# Exploring a nanobody interface with ribosomal protein eL30

The target is archaeal eL30, a protein of the large ribosomal subunit.

Target sequence: MADIGKAIRMAVDTGKVEFGAKSALRLARSGEVRLIVVSKNCPKKFKQDIAYYSNLSKTIVYEFDGTSMELGSLCGKPFPVSALNIHDPGNSNVLELVK

The site spans helix residues Ala2, Lys6, Arg9, Ala21 to Ser23, Ser73 and Leu74, strand residue Phe19, neighbouring Gly20, and a loop from Gly76 to Pro80.

Starting nanobody: QVQLVESGGGLVQAGDSLRLSCAASGRIPGIKFAGWFRQALGKEREFVAVIETETNEIYYTDSVKGRFTISRDNAKNTVYLQMNSLKPEDTAVYYCARMRPTTYSPDSGFKWEYYWGQGTQVTVSS

Predicted structure:
């Protein structure tokens, strides 16, 4: 996994991101986001809706192979993250890795 | 050693407000976040609100956004949670916390060490 996790963390550290499944749904509908990352245990209703609207808005959605606690820890946060919304990858190549 | 003491809990009606306070008796080296978690009867403890100590960036769980406000007074080593428009689903024991990272892994990020208070009960009747 040539460091998709490192790429996600770099985007959080150097880019512009928003946390939250509700924000992810709003952004999936508008398309005003570069990448949506969802945890494996993100509630099914949110995942289905995010996938549906992201397909319409041509927004890439990546499912992180871990729980929301693991994604939170990867992002350097002491709370669970069900969805990570990347507006600006900063110095990260994450957008290339999820292509 | 260092103690975290919550206060301000109680029994209120839906729609009411409460303000929680959490004072620490001293400083814990390396703390990066301070905040609040809650635990309802029969459920796991869940994240409510945290503030990052260096940047003052604030994060809320979705169910409390727009209703709860976290703040802190660094000179008093105290963290506050203003809870407005309370709902019965907010009923829980509220724990203040201080959090510091312990181990970094490129695959999983930091492991977190949590320092907890004793908790204060908040009960919201309908």
């Amino acid at each position: 996994m040539a460091d998709i996790g490192k790429a996600i963390r770099m985007a959080v550290d150097t880019g512009k991101v928003e946390f939250g499944a509700k924000s992810a749904l709003r952004l999936a509908r508008s398309g005003e986001v570069r990448l949506i990352v969802v945890s494996k245990n993100c509630p099914k209703k949110f995942k289905q809706d995010i996938a549906y609207y992201s397909n319409l808005s041509k927004t890439i959605v990546y499912e992180f192979d871990g729980t929301s606690m693991e994604l939170g820890s990867l992002c350097g946060k002491p709370f669970p993250v069900s969805a990570l919304n990347i507006h600006d990858p900063g110095n990260s190549n994450v957008l290339e890795l999820v292509k | 050693q260092v103690q975290l003491v919550e206060s301000g809990g109680g029994l209120v009606q839906a729609g009411d407000s409460l303000r929680l306070s959490c004072a620490a008796s001293g400083r814990i080296p390396g703390i990066k976040f301070a905040g609040w978690f809650r635990q309802a009867l029969g459920k796991e403890r869940e994240f409510v609100a945290v503030i990052e100590t260096e940047t003052n960036e604030i994060y809320y769980t979705d169910s409390v956004k727009g209703r709860f406000t976290i703040s802190r007074d660094n000179a008093k080593n105290t963290v506050y949670l203003q809870m407005n428009s309370l709902k019965p689903e907010d009923t829980a024991v509220y724990y203040c916390a201080r959090m510091r990272p312990t181990t970094y892994s490129p695959d999983s990020g930091f492991k977190w060490e949590y320092y907890w208070g004793q908790g204060t009960q908040v009960t919201v009747s309908s």

Numbering runs sequentially along each chain and follows no antibody scheme. All structures and outcomes here are computed from models of the interface, not measured. Each mutant carries replacements in the binder and is compared with the working design, the best so far.

## p.Phe33Leu + p.Tyr59Phe + p.Tyr114His

Binder Phe33 (CDR1) and Tyr114 (CDR3) rest against target Pro78, while binder Tyr59 (CDR2) touches target Phe19, Lys77 and Phe79. What happens when all three change?

The mutant is predicted to be strongly deleterious and has no reliable placement. Disturbing two aromatic partners of Pro78 may be responsible, though no replacement is tested alone.

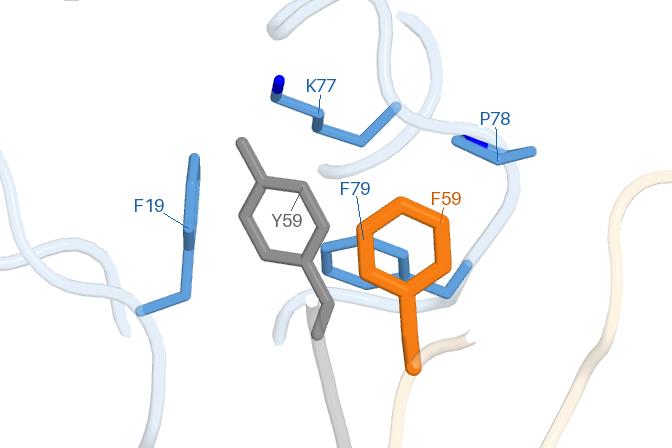
Binder p.Tyr59Phe is shown near target Phe19, Lys77, Pro78 and Phe79, with the old side chain gray, the new orange and the target blue. Here and below, any dashes link polar atoms that lie close in one sampled model; the text goes by what most predictions agree on, which may be fewer bonds.

## p.Ser108Thr + p.Trp112Met

In CDR3, Ser108 shares a backbone hydrogen bond with target Leu74, and Trp112 covers target Gly76 to Pro78, bonding to the Lys77 backbone. How do threonine and methionine fare?

They are predicted to be beneficial, and this becomes the working design. Thr108 has no stable contact, and Met112 keeps the packing without the bond. The binder shifts, bringing its Phe33 against target Gly76 and Lys77 and its Val50 against Pro78, which may outweigh contacts lost elsewhere.

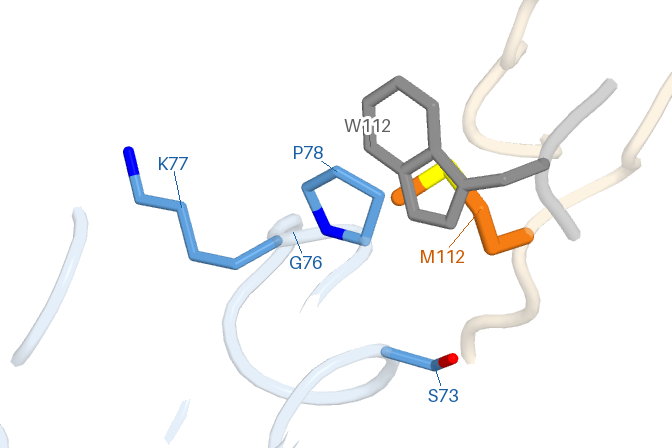
Binder p.Trp112Met appears beside target Ser73 and Gly76 to Pro78.

## p.Phe33Leu + p.Tyr59Ser + p.Phe110Leu

Binder Phe33 and Tyr59 meet the target loop, and binder Phe110 lies against target Lys6, Arg9 and Leu74. What follows from shrinking all three?

A strongly deleterious effect is predicted. The binding arrangement becomes uncertain, perhaps because aromatic surface disappears from several patches at once.

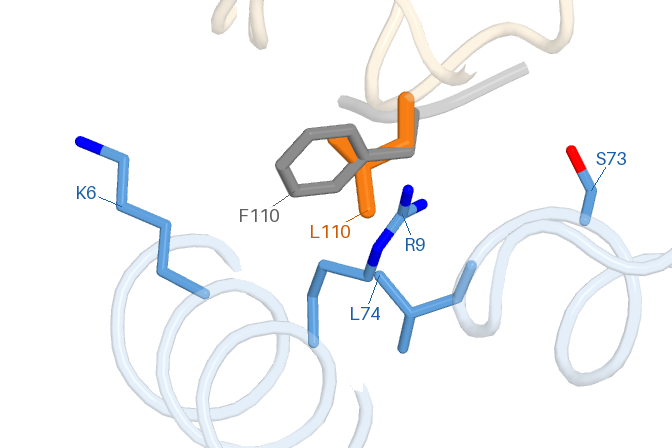
Binder p.Phe110Leu is drawn with target Lys6, Arg9, Ser73 and Leu74.

## p.Met99Phe + p.Phe110Tyr

Binder Met99, in CDR3, touches target Pro78, while binder Phe110 meets the target helices. What do bulkier side chains do here?

The pair is predicted to be highly deleterious. Phe99 still reaches Pro78, but binder Met112 no longer does, and Tyr110 loses target Lys6. Poorer packing may outweigh a new salt bridge between binder Lys111 and target Glu70.

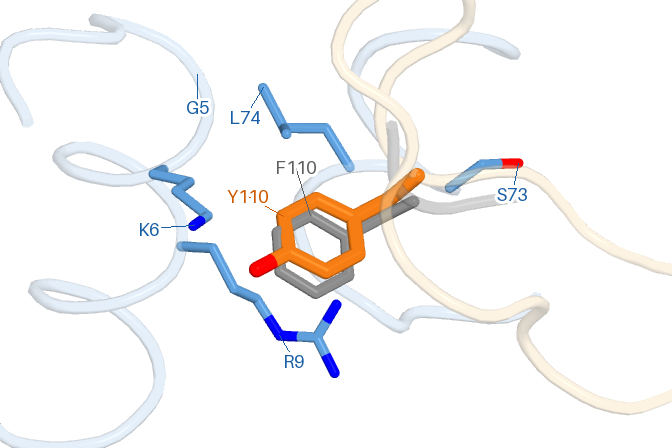
Binder p.Phe110Tyr appears with target Lys6, Arg9, Ser73 and Leu74.

## p.Val50Phe + p.Tyr59Gly + p.Phe110Leu

In CDR2, Val50 touches target Pro78 and Phe79, and Tyr59 touches Lys77 and Phe79. What if one grows, the other loses its side chain, and helix-facing binder Phe110 becomes leucine?

The prediction is strongly deleterious, with no dependable pose. Crowding at position 50 and a gap at 59 are both plausible causes.

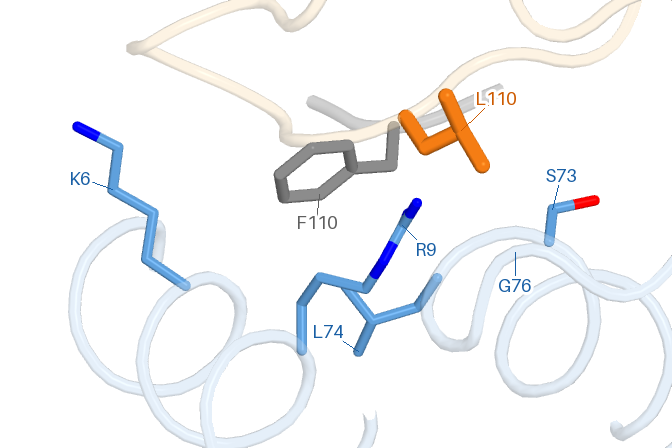
Binder p.Phe110Leu is overlaid on the earlier pose near target Lys6, Arg9 and Leu74.

## p.Phe33Glu + p.Lys111Glu + p.Met112Gly

Binder Phe33 and Met112 both cover target Gly76 to Pro78, whereas binder Lys111 grazes target Ser73. How do two acids and a glycine compare?

They are predicted to be severely deleterious, leaving the binder's position unresolved. Neither glutamate nor glycine is likely to supply the nonpolar surface that suits the target proline.

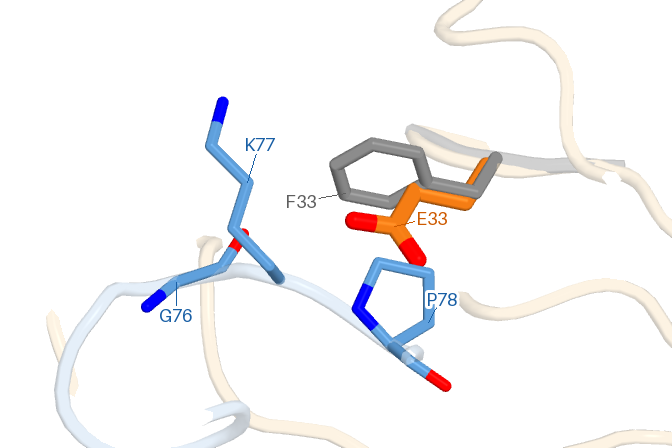
Binder p.Phe33Glu is superimposed on the earlier pose beside target Gly76 to Pro78.

## p.Phe33Trp + p.Glu52Asp + p.Tyr59Asp

Target Lys77 receives packing from binder Phe33, a glancing touch from Glu52 and a hydrogen bond from Tyr59. What comes of replacing these neighbours?

This mutant is predicted to be strongly deleterious. Trp33 bonds to the target Gly76 backbone, but Asp52 has no stable contact and Asp59 keeps only target Phe79. Binder Tyr114 also stops packing against target Pro78, so the losses probably exceed the gain.

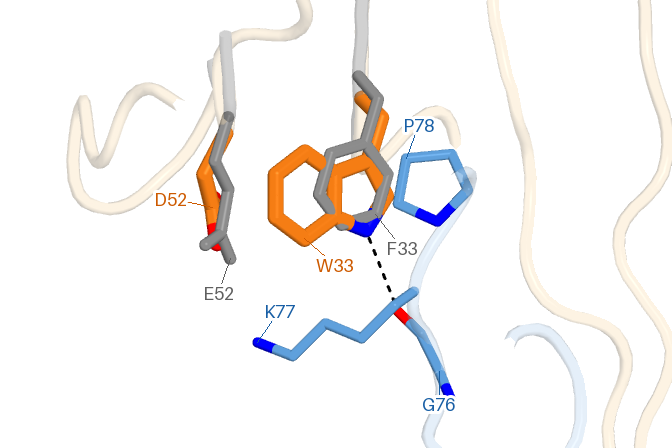
Binder p.Phe33Trp + p.Glu52Asp is shown with target Gly76 to Pro78.

## p.Phe33Tyr + p.Tyr59Phe + p.Tyr104Asn

Binder Phe33 and Tyr59 face the target loop, and Tyr104 in CDR3 leans on target Lys6. What if the first gains a hydroxyl, the second loses one and the third becomes asparagine?

A large deleterious effect is predicted. Tyr33 forms hydrogen bonds to target Gly76 and Lys77, and Asn104 to target Arg9, yet binder Met112 loses Gly76 and Lys77. The new bonds apparently cannot offset the disturbed packing.

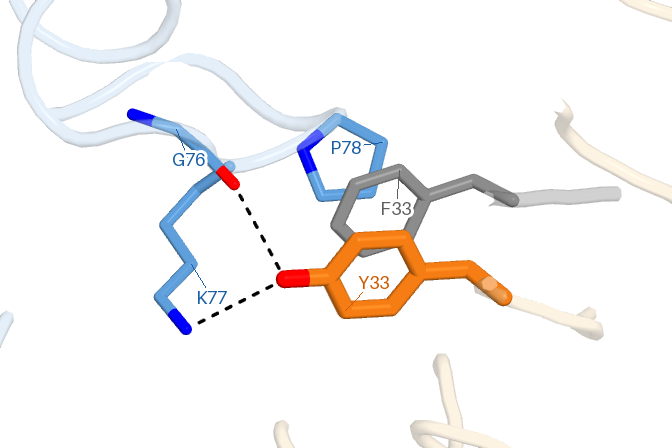
Binder p.Phe33Tyr sits beside target Gly76 to Pro78.

## p.Tyr104Trp + p.Phe110Glu

Binder Tyr104 and Phe110 both touch target Lys6, and Phe110 also reaches Arg9 and Leu74. How does this basic patch receive tryptophan and glutamate?

The combination is predicted to be highly deleterious. No trustworthy pose is available to explain it, but adding an opposite charge seems insufficient here.

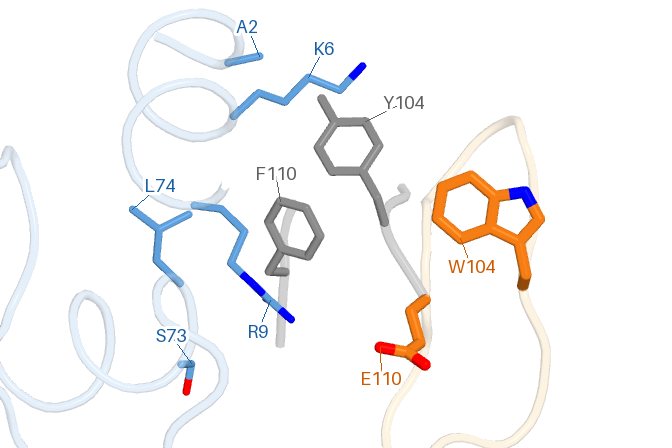
Binder p.Tyr104Trp + p.Phe110Glu is laid over the earlier pose near target Lys6, Arg9 and Leu74.

## p.Thr103Ser + p.Phe110Thr + p.Met112Trp

In CDR3, Thr103 has no regular partner, Phe110 meets the target helices and Met112 covers the target loop. What happens when the first two shrink and tryptophan returns?

The mutant is predicted to be beneficial and becomes the working design. Ser103 stays unengaged, Thr110 forms hydrogen bonds to target Arg9 and, backbone to backbone, Ser73, and Trp112 regains its bond to target Lys77. The pose shifts, trading some loop packing for bonds from binder Asp62 to the target Ala21 and Lys22 backbone. These bonds may explain the gain, though no single replacement can be credited.

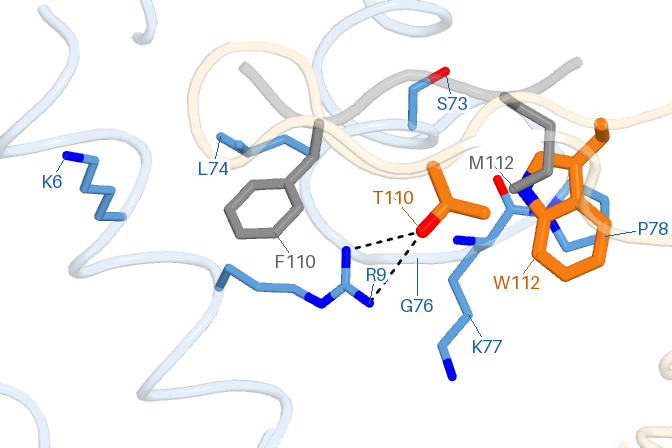
Binder p.Phe110Thr + p.Met112Trp appears with target Arg9, Ser73 and Gly76 to Pro78.

## p.Thr53Val + p.Glu54Ser + p.Thr102Ile

Thr53 and Glu54 in CDR2 and Thr102 in CDR3 make no consistent target contact. Does replacing them matter?

The change is predicted to be neutral and is not kept. The new side chains also stay clear of the target, which probably explains the result.

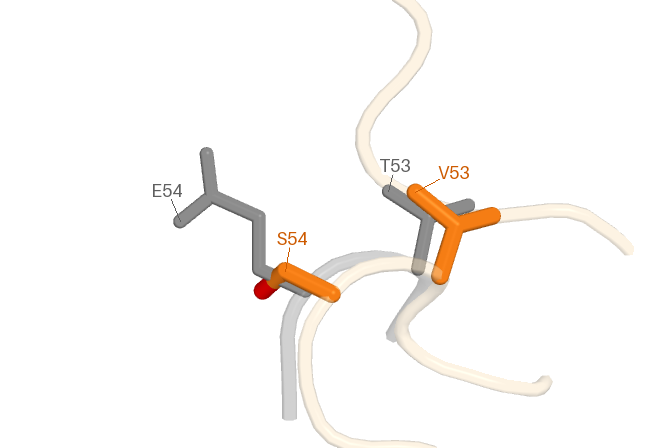
Binder p.Thr53Val + p.Glu54Ser is shown with no target residue close enough to draw.

## p.Glu54Ser + p.Pro106Leu

Binder Glu54 lacks a stable partner, while Pro106 in CDR3 rests on target Lys6. What do serine and leucine bring?

A neutral effect is predicted, so the working design stands. Neither new residue holds a contact, suggesting that this packing against Lys6 contributes little.

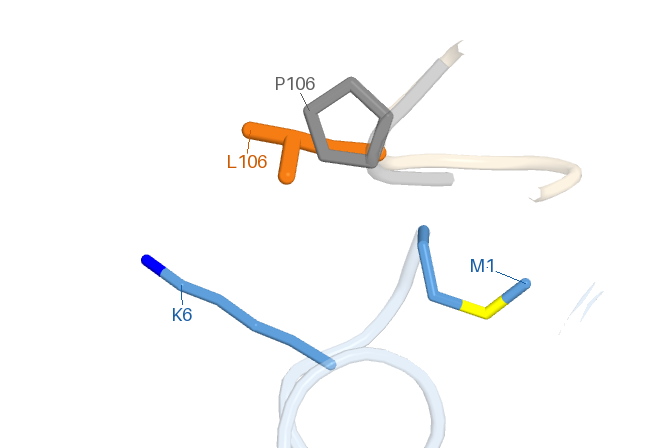
Binder p.Pro106Leu is drawn near target Met1 and Lys6.

## p.Thr55Ser + p.Pro106Leu + p.Asp107Ser

Binder Thr55 sits off the interface, Pro106 touches target Lys6, and Asp107 brushes target Ala2, Lys6 and Leu74. How does this set fare?

It is predicted to be neutral and is left behind. Leu106 touches Lys6 this time and Ser107 skims Leu74, consistent with a tolerant rim.

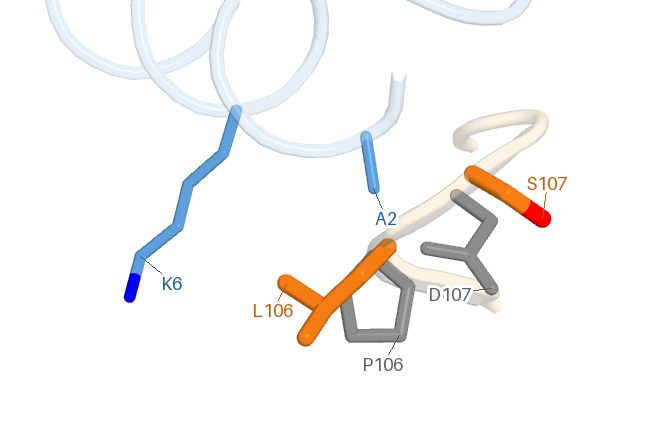
Binder p.Pro106Leu + p.Asp107Ser appears beside target Ala2 and Lys6.

## p.Thr110Tyr + p.Trp112Asp + p.Tyr114Ile

Binder Thr110 bonds to target Arg9 and Ser73, while binder Trp112 and Tyr114 pack against the target loop and bond to its backbone. What follows from replacing all three?

The result is predicted to be severely deleterious. The binder adopts a different pose in which, of the three, only Ile114 holds a contact, with target Pro78. Losing aromatic packing and hydrogen bonds together is the likely cause.

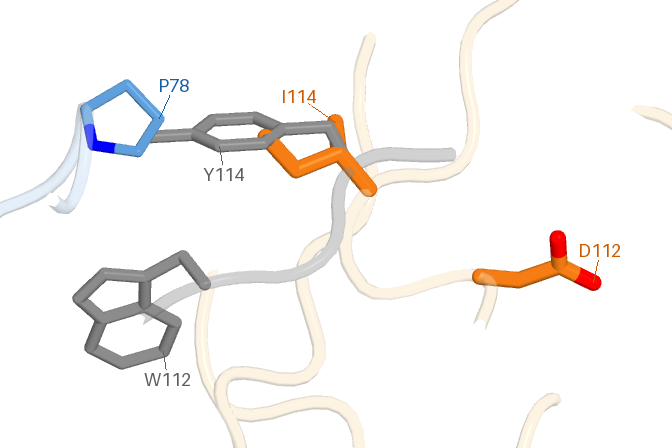
Binder p.Trp112Asp + p.Tyr114Ile is shown near target Pro78, with the old binder overlaid on the new pose.

## p.Tyr59Lys + p.Tyr104Phe + p.Asp107Gly

Binder Tyr59 meets target Phe19 and Phe79 and bonds to Lys77, whereas binder Tyr104 and Asp107 only graze the helices. How do lysine, phenylalanine and glycine compare?

They are predicted to be deleterious. Lys59 keeps Phe79 and bonds to the Phe19 backbone, and Phe104 packs against target Arg9. However, binder Asp62 and Lys65 lose bonds to target Ala21 and Phe19, respectively. Those losses and the missing ring at 59 may explain the decline.

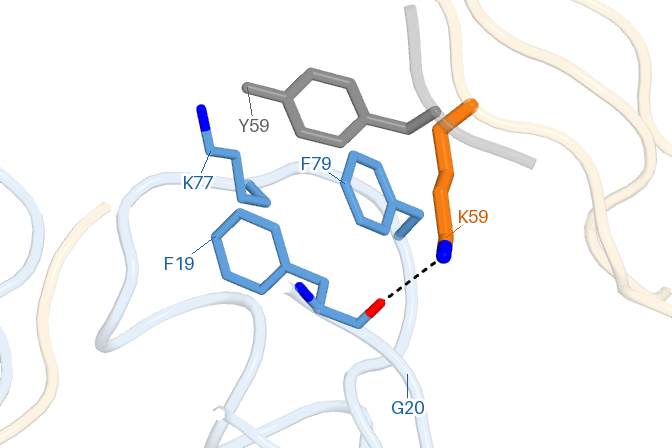
Binder p.Tyr59Lys is drawn with target Phe19, Gly20, Lys77 and Phe79.

## p.Tyr59Phe + p.Asp107Ile

Binder Tyr59 bonds to target Lys77, and binder Asp107 lightly touches the helices. What happens when both become nonpolar?

The prediction is neutral, and the working design is unchanged. Phe59 packs against target Phe19, Lys77 and Phe79, while Ile107 grazes target Leu74. The ring at 59 appears to matter more than its hydroxyl.

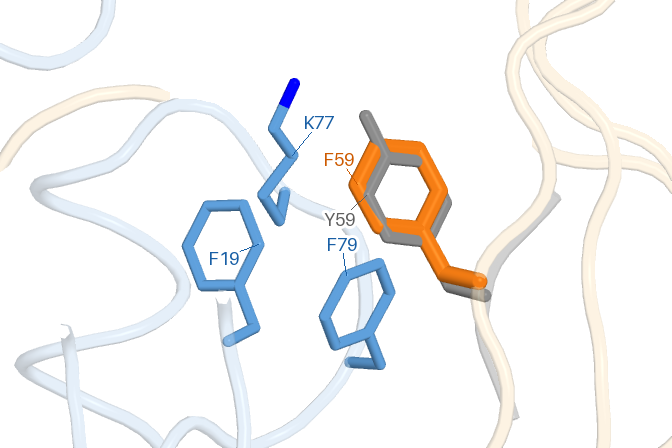
Binder p.Tyr59Phe sits among target Phe19, Lys77 and Phe79.

## What eL30 wants from a binder

The best design overall carries p.Thr103Ser + p.Ser108Thr + p.Phe110Thr, with Trp112 restored. It is predicted to be far better than the start, with a confidently modelled interface.

Its sequence: QVQLVESGGGLVQAGDSLRLSCAASGRIPGIKFAGWFRQALGKEREFVAVIETETNEIYYTDSVKGRFTISRDNAKNTVYLQMNSLKPEDTAVYYCARMRPTSYSPDTGTKWEYYWGQGTQVTVSS

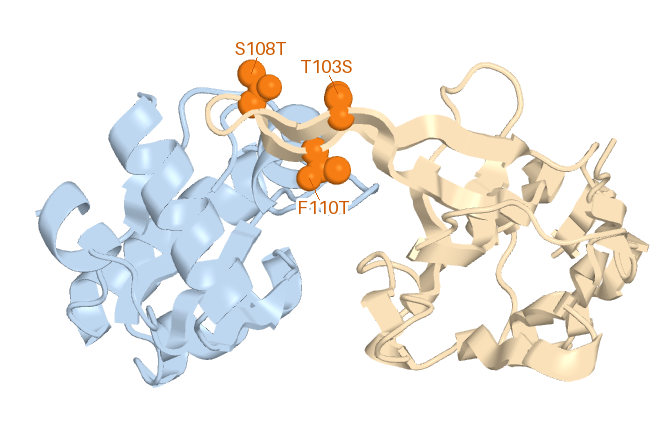
The whole complex shows the target in pale blue and the binder in pale orange, with side chains that differ from the start as orange spheres.

The predictions favor nonpolar cover for the target loop: binder Phe33, Met99, Trp112 and Tyr114 around target Pro78, and binder Phe47, Val50 and Tyr59 around target Phe79. Binder position 59 suits tyrosine or phenylalanine. Position 112 suits a large hydrophobic residue, with methionine workable and tryptophan adding a bond to the target backbone.

Around this core, the models favor hydrogen bonds from binder Thr110 to target Arg9 and Ser73, and from binder framework residues Asp62 and Lys65 to the target backbone between Phe19 and Lys22. Binder positions 53 to 55, 102, 106 and 107 appear tolerant.

The predictions disfavor mutants that replace binder Phe33, remove the ring at 59 or 114, enlarge 50 or 99, put glycine or aspartate at 112, or put leucine, tyrosine or glutamate at 110. Each of these replacements comes with others, so its individual cost remains an inference.